Side-chain substitutions in a minibinder for a DUF302 protein

The starting design was an 82-residue helical minibinder, modelled with two helices against a DUF302 domain-containing protein from Mycolicibacterium fortuitum. Every structure here was computed, and every verdict on binding is a prediction from the modelled interface, not a measurement.

Target sequence: MTEPTITEHLVRRVQVPLPGPYGDVRERYEHLVPVVDAAAFAAAKDWAATLEVAKSLAPHGFMRYFSTDVTAAMTGSTTVRPTALYLMGNHTIAERMYRHDPAVMLHAPLRVVICQSVAGGTTMVLDRPSQLFASYGNPAIAEVGVHLDGLVAALVSALGGDPSALRS

Starting binder: GNGGDDEEQEEAEIQLGANIVFLVMLKIDLYLTTLDYNFLRAQDSGDDPEANAKIEAQRKMIETLKEAIAIVKEKIREALAQ

In silico complex, binder last:
């Protein structure tokens, strides 16, 4: 290919109100989406062991590959709303897309924000996976994107939120 | 090969792909965690125990990530040499 190509695609930003104050919601999310155990995965000897680690550590299908508390960085500012930024995913699922197109790493792991809204409630925000992964022009990649919508919907339900924006 | 050899080869190829994805994710995590650690250290007055605990946790995470990356890189190298 001698010239750049441009892909334009639909993005549906999902913003889900979650019950409870920010701190409680963040704690529940972090419990349901544990930090990836890098040592356990590095020690896995084969694919069967790798899948068992993923199943054991990520009962909702997702692990946190990065977490940061933006709020702590803004200590002393009265205008800062509590905010956490996460990279969440599952490399055993992402491999199903990567094998077809390594460019999927642009959108895997998924980027998630949990923040206090202006009104004082708590919101989980992400771009809908099926929309992102439909943009690669490959039905096998798009199918995983739809599967990821299902996993996020289940996570939202477990957090006490309305999953309908991930099911339409 | 026979049915057992074909299945073993397929799983090895899947494992290789998953390790490549894992390595990329670990490198992203290491980069971002290192930035977060440096930021937290720059803001630290030295007298907030919760801040100190977060800083130490990030330092330990960085070391764990480096060790895991080294292991995963070697697994990938070995698989590609097959």
């Amino acid at each position: 290919m001698t010239e750049p190509t441009i892909t334009e695609h639909l993005v549906r930003r999902v913003q889900v109100p979650l019950p409870g104050p920010y701190g409680d919601v963040r704690e529940r999310y972090e419990h349901l989406v544990p930090v990836v155990d890098a040592a356990a995965f590095a020690a896995a000897k084969d694919w069967a062991a790798t899948l068992e680690v993923a199943k054991s550590l990520a009962p909702h299908g997702f692990m946190r590959y990065f977490s940061t508390d933006v709020t702590a960085a803004m200590t002393g500012s009265t205008t800062v709303r509590p905010t956490a930024l996460y990279l969440m995913g599952n490399h055993t699922i992402a491999e199903r897309m990567y094998r077809h197109d390594p460019a999927v790493m642009l959108h895997a792991p998924l980027r998630v924000v949990i923040c206090q809204s202006v009104a004082g409630g708590t919101t989980m925000v992400l771009d809908r996976p099926s929309q992102l992964f439909a943009s690669y022009g490959n039905p096998a990649i798009a199918e995983v994107g739809v599967h990821l919508d299902g996993l996020v919907a289940a996570l939202v339900s477990a957090l006490g939120g309305d999953p309908s924006a991930l099911r339409s | 090969g026979n049915g057992g050899d074909d299945e073993e080869q397929e799983e090895a190829e899947i494992q290789l792909g998953a390790n490549i994805v894992f390595l990329v994710m670990l490198k992203i995590d290491l980069y971002l965690t290192t930035l977060d650690y440096n930021f937290l250290r720059a803001q630290d007055s030295g007298d907030d125990p919760e801040a100190n605990a977060k800083i130490e946790a990030q330092r330990k995470m960085i070391e764990t990530l480096k060790e895991a990356i080294a292991i995963v890189k070697e697994k990938i190298r070995e698989a590609l040499a097959q």

Helix 1 supplied most of the interface. Its E11, I14, Q15 and A18 gathered around target W47, while I20, V21, F22, V24 and M25 covered a largely nonpolar surface that included target F41, Y65, H91, Y98 and M105. Further along, binder D29, L32 and D36 met a target strand. Helix 2 rested mainly against target A38, A42 and A44. Each mutant was made from and compared with the incumbent, the best design so far.

1. M25I changed a helix 1 methionine that touched target Y65, H91, M105 and P109. The substitution was predicted to be neutral, and the starting design remained the incumbent. Isoleucine lost H91 but kept the other partners, suggesting that another sizeable hydrophobic side chain could do the same job.

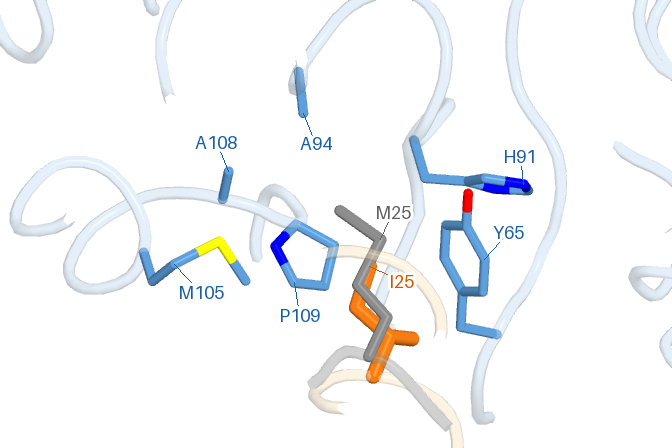
M25I among target Y65, H91, M105 and P109, with the old side chain gray, the new one orange and target residues blue. Only one of the repeated predictions is pictured each time, with dashes for its possible hydrogen bonds; the discussion ignores those that don't recur across predictions.

2. K75F replaced a helix 2 lysine that hydrogen-bonded to the backbone of target A42 and A44. Predicted affinity was lower, so lysine stayed. The phenyl ring only grazed those alanines, and its inability to donate a hydrogen bond probably explained the loss.

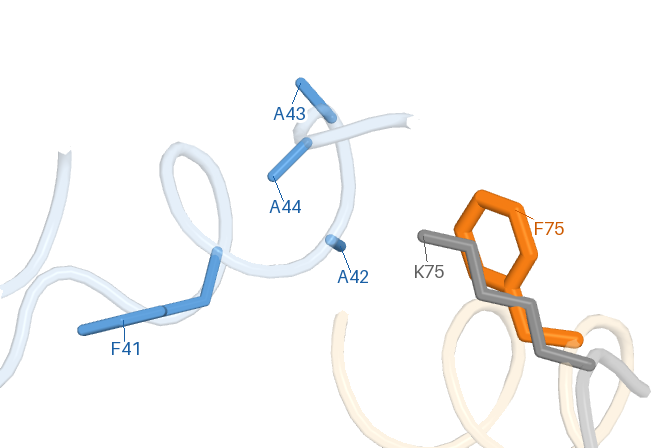
K75F beside target F41, A42, A43 and A44.

3. Q58L altered a helix 2 glutamine with no consistent contact with the target. The modelled interaction was essentially unchanged, and the mutant was set aside. Leucine found no partner either, so the added hydrophobicity apparently had nothing to act on.

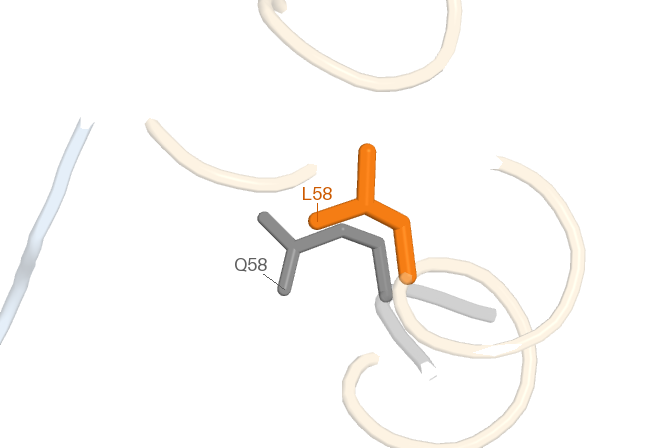
Q58L, with no target residue near enough to be drawn.

4. V21T exchanged a helix 1 valine nestled among target H91, E95, Y98 and M105. It was predicted to impair binding and was dropped. Threonine kept H91 and M105 and reached A94, but lost E95 and Y98. The two side chains have similar shapes, so the likely cost was placing a hydroxyl where a methyl group had been sheltered from water.

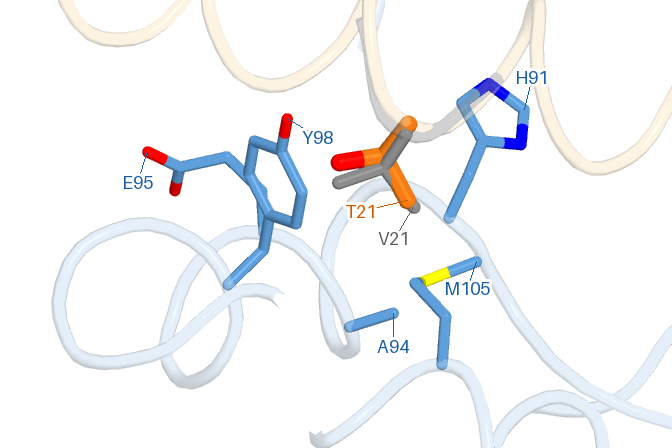
V21T among target H91, A94, E95, Y98 and M105.

5. F22M removed a helix 1 ring that lay against target A38, F41 and H91. Predicted affinity was about the same, and phenylalanine was retained. Methionine reached the same residues, suggesting that nonpolar bulk mattered more than aromaticity. Elsewhere, binder Q15 lost its hydrogen bond to the target W47 backbone, and binder A68 and V72 lost touch with target A38 and A42, without evident net cost.

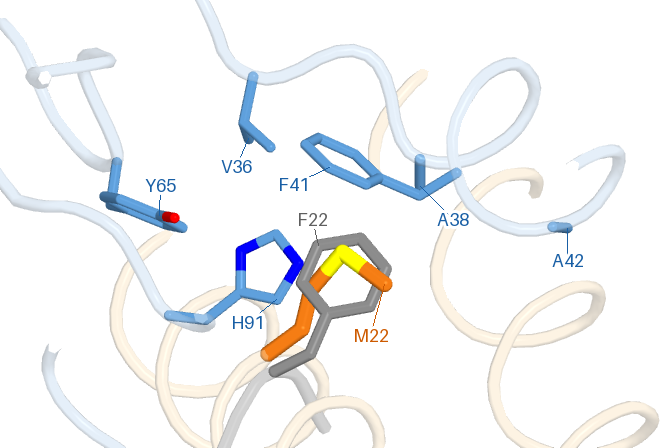
F22M near target A38, F41, A42 and H91.

6. M25Q put an amide in place of the methionine lying against target Y65, H91, M105 and P109. The modelled interaction got weaker, and the incumbent stood. Glutamine touched the same residues as isoleucine had and even hydrogen-bonded to Y65. That bond presumably failed to repay the cost of stripping water from a polar group.

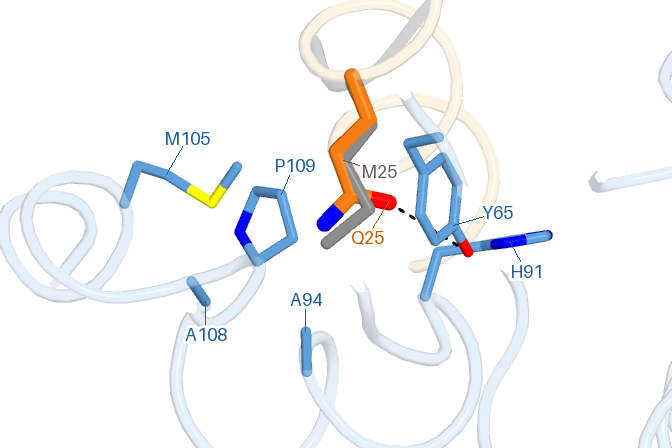
M25Q among target Y65, H91, M105 and P109.

7. E11Y changed a glutamate early in helix 1 that leaned on target W47. The effect was predicted to be neutral, and the substitution was not adopted. Tyrosine also lay against W47, while binder Q15 lost its hydrogen bond to that residue's backbone. Pairing aromatic rings here seemed to offer no net advantage.

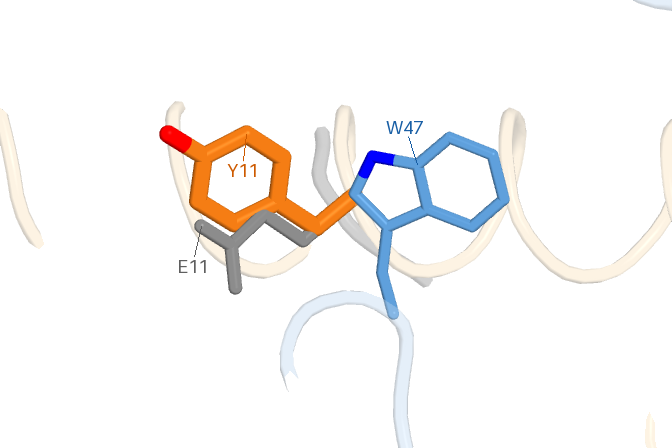
E11Y beside target W47.

8. E11Q removed the charge from the same glutamate next to target W47. Predicted affinity hardly moved, so glutamate remained. Glutamine only brushed the tryptophan, which together with the tyrosine result suggested that this contact contributed little.

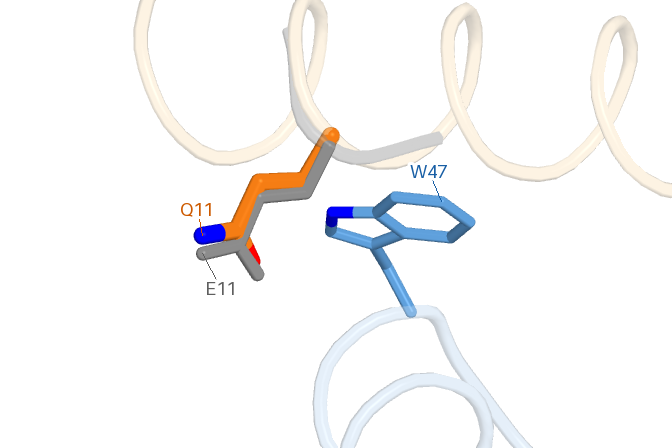
E11Q beside target W47.

9. M25S shortened the binder side chain that spanned target Y65, H91, M105 and P109. It was predicted to be deleterious and was discarded. Serine reached only Y65, probably leaving the nonpolar surface of M105 and P109 uncovered. Taken together, the substitutions at this position pointed to a need for a side chain both bulky and hydrophobic.

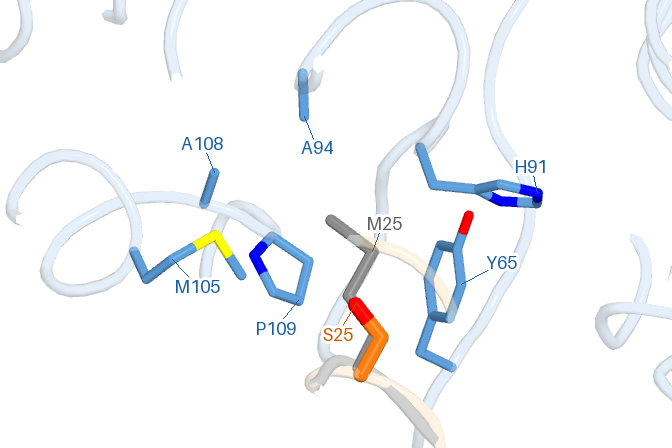
M25S with target Y65, H91, M105 and P109.

10. L40Y replaced a leucine late in helix 1 that had no lasting partner on the target. Predicted affinity was higher, and this mutant became the incumbent. Tyrosine rested against target A72 and hydrogen-bonded to the backbone of target D69. The gain may have come from a longer side chain bridging a gap that leucine could not.

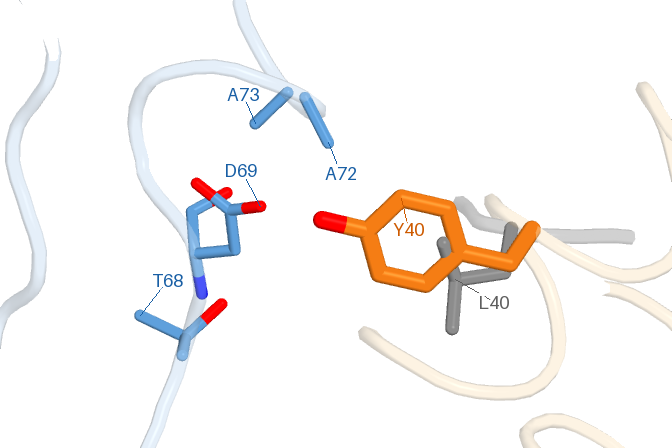
L40Y near target T68, D69, A72 and A73.

11. D36E, made with Y40 in place, lengthened a helix 1 aspartate that hydrogen-bonded to target T68. The modelled interaction stayed about as strong, and aspartate was kept. Glutamate preserved the bond to T68, but binder Y40 lost its bond to the target D69 backbone, implying that the latter was dispensable.

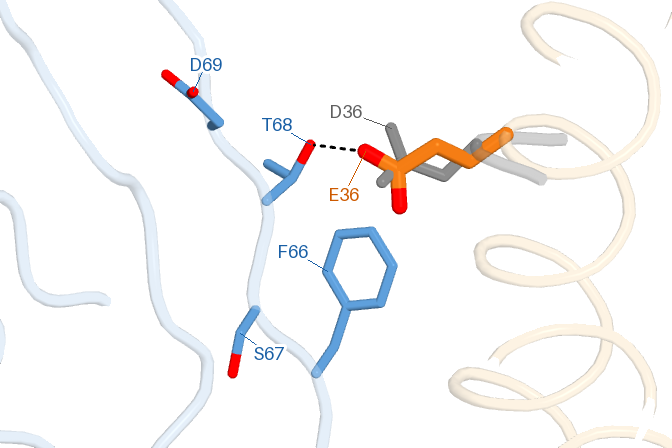
D36E alongside target F66, S67, T68 and D69.

12. D29F exchanged a helix 1 aspartate that touched target Y65. The substitution was predicted to improve binding and joined L40Y in the new incumbent. Phenylalanine kept Y65 and also engaged target V35, V36 and F66. These valines and aromatic rings probably suited a phenyl group better than a carboxylate, which is costly to bury. Meanwhile, binder Q15 gained contact with target D46 and lost its hydrogen bond to the W47 backbone.

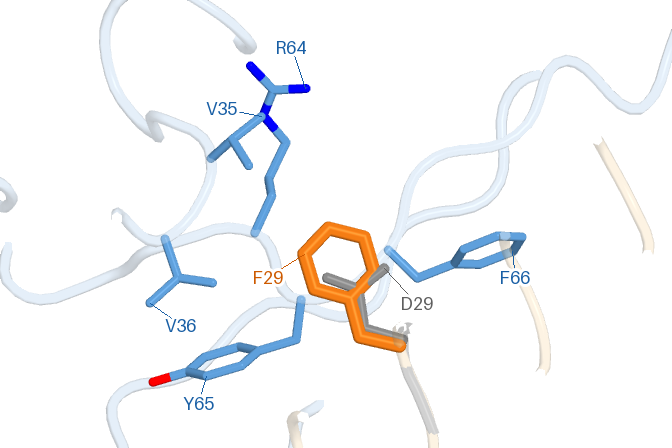
D29F among target V35, V36, R64, Y65 and F66.

13. K75R swapped the helix 2 lysine bonded to the backbone of target A42 and A44 for another basic residue. It was predicted to be neutral, leaving the incumbent in place. Arginine kept the hydrogen bond to A42, lost that to A44 and touched target K45. Unlike phenylalanine, it could still donate to the backbone, which likely explained why it was tolerated.

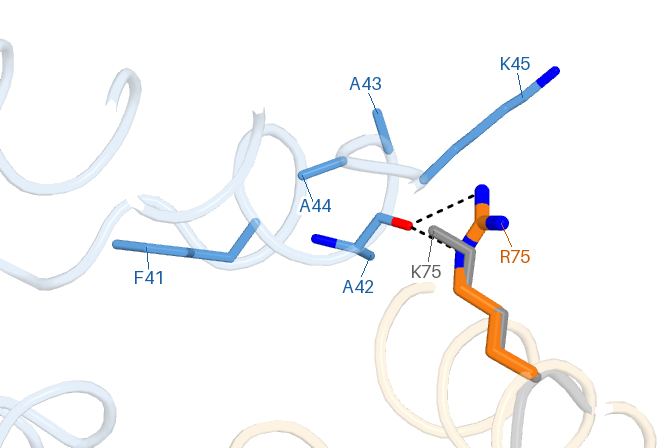
K75R beside target A42, A44 and K45.

14. Y40W enlarged the binder tyrosine that touched target A72 and bonded to the D69 backbone. Predicted affinity was similar, and tyrosine stayed. Tryptophan lacked the hydrogen bond but covered target A72 and A73, so broader nonpolar contact may have compensated.

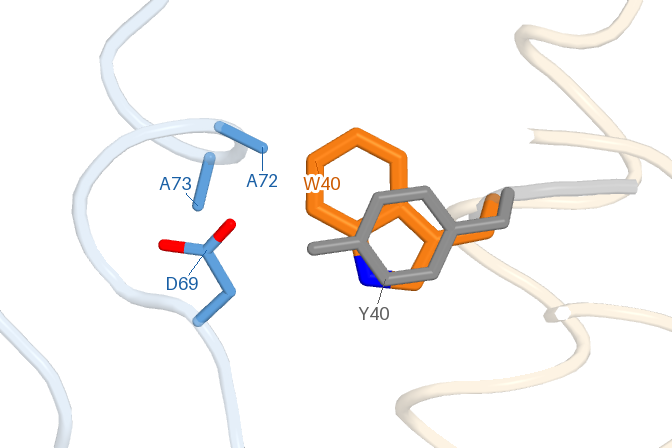
Y40W near target D69, A72 and A73.

15. Y40R put a flexible, charged side chain in place of the same tyrosine beside target D69 and A72. The modelled interaction was little changed, and the mutant was not carried forward. Arginine merely skimmed target T68, D69 and A72, so the contacts did not explain why it matched tyrosine.

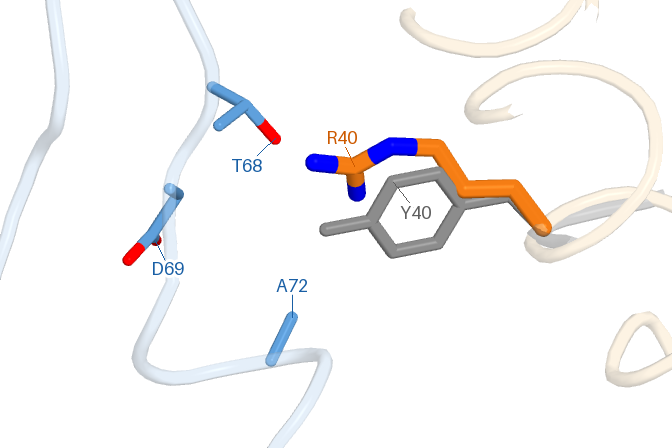
Y40R near target T68, D69 and A72.

The best design overall was D29F/L40Y. Its predicted affinity was far higher than that of the starting design, and its interface was modelled with confidence.

Final binder: GNGGDDEEQEEAEIQLGANIVFLVMLKIFLYLTTLDYNFYRAQDSGDDPEANAKIEAQRKMIETLKEAIAIVKEKIREALAQ

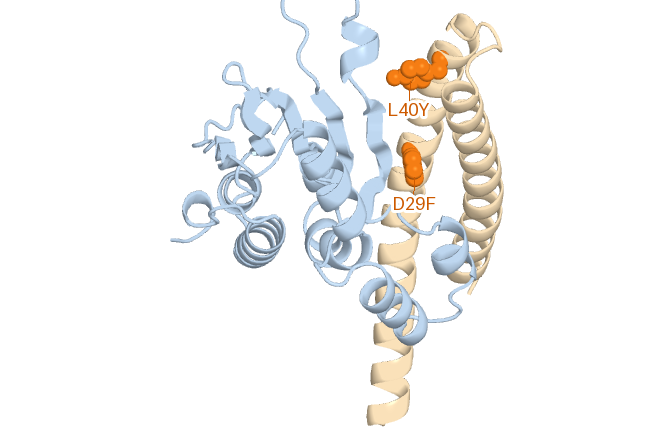
The final complex, with the target pale blue, the binder pale orange and the D29F/L40Y side chains as orange spheres.

For this target, the predictions favored a helix with a continuous hydrophobic face. On the binder, that meant valine at 21 against target H91, Y98 and M105, phenylalanine or methionine at 22 against F41, methionine or isoleucine at 25 against Y65, M105 and P109, and phenylalanine at 29 against V35, V36, Y65 and F66. Around this core, they favored a long side chain at 40 (tyrosine, tryptophan or arginine) and a hydrogen-bond donor at 75 (lysine or arginine) facing the target backbone near A42. Either acidic residue at 36 could pair with target T68, while the substitutions tried at 11 and 58 made little difference. The choices to avoid, by these predictions, were polar residues at 21 or 25, even when they added a hydrogen bond, along with aspartate at 29, leucine at 40 and phenylalanine at 75.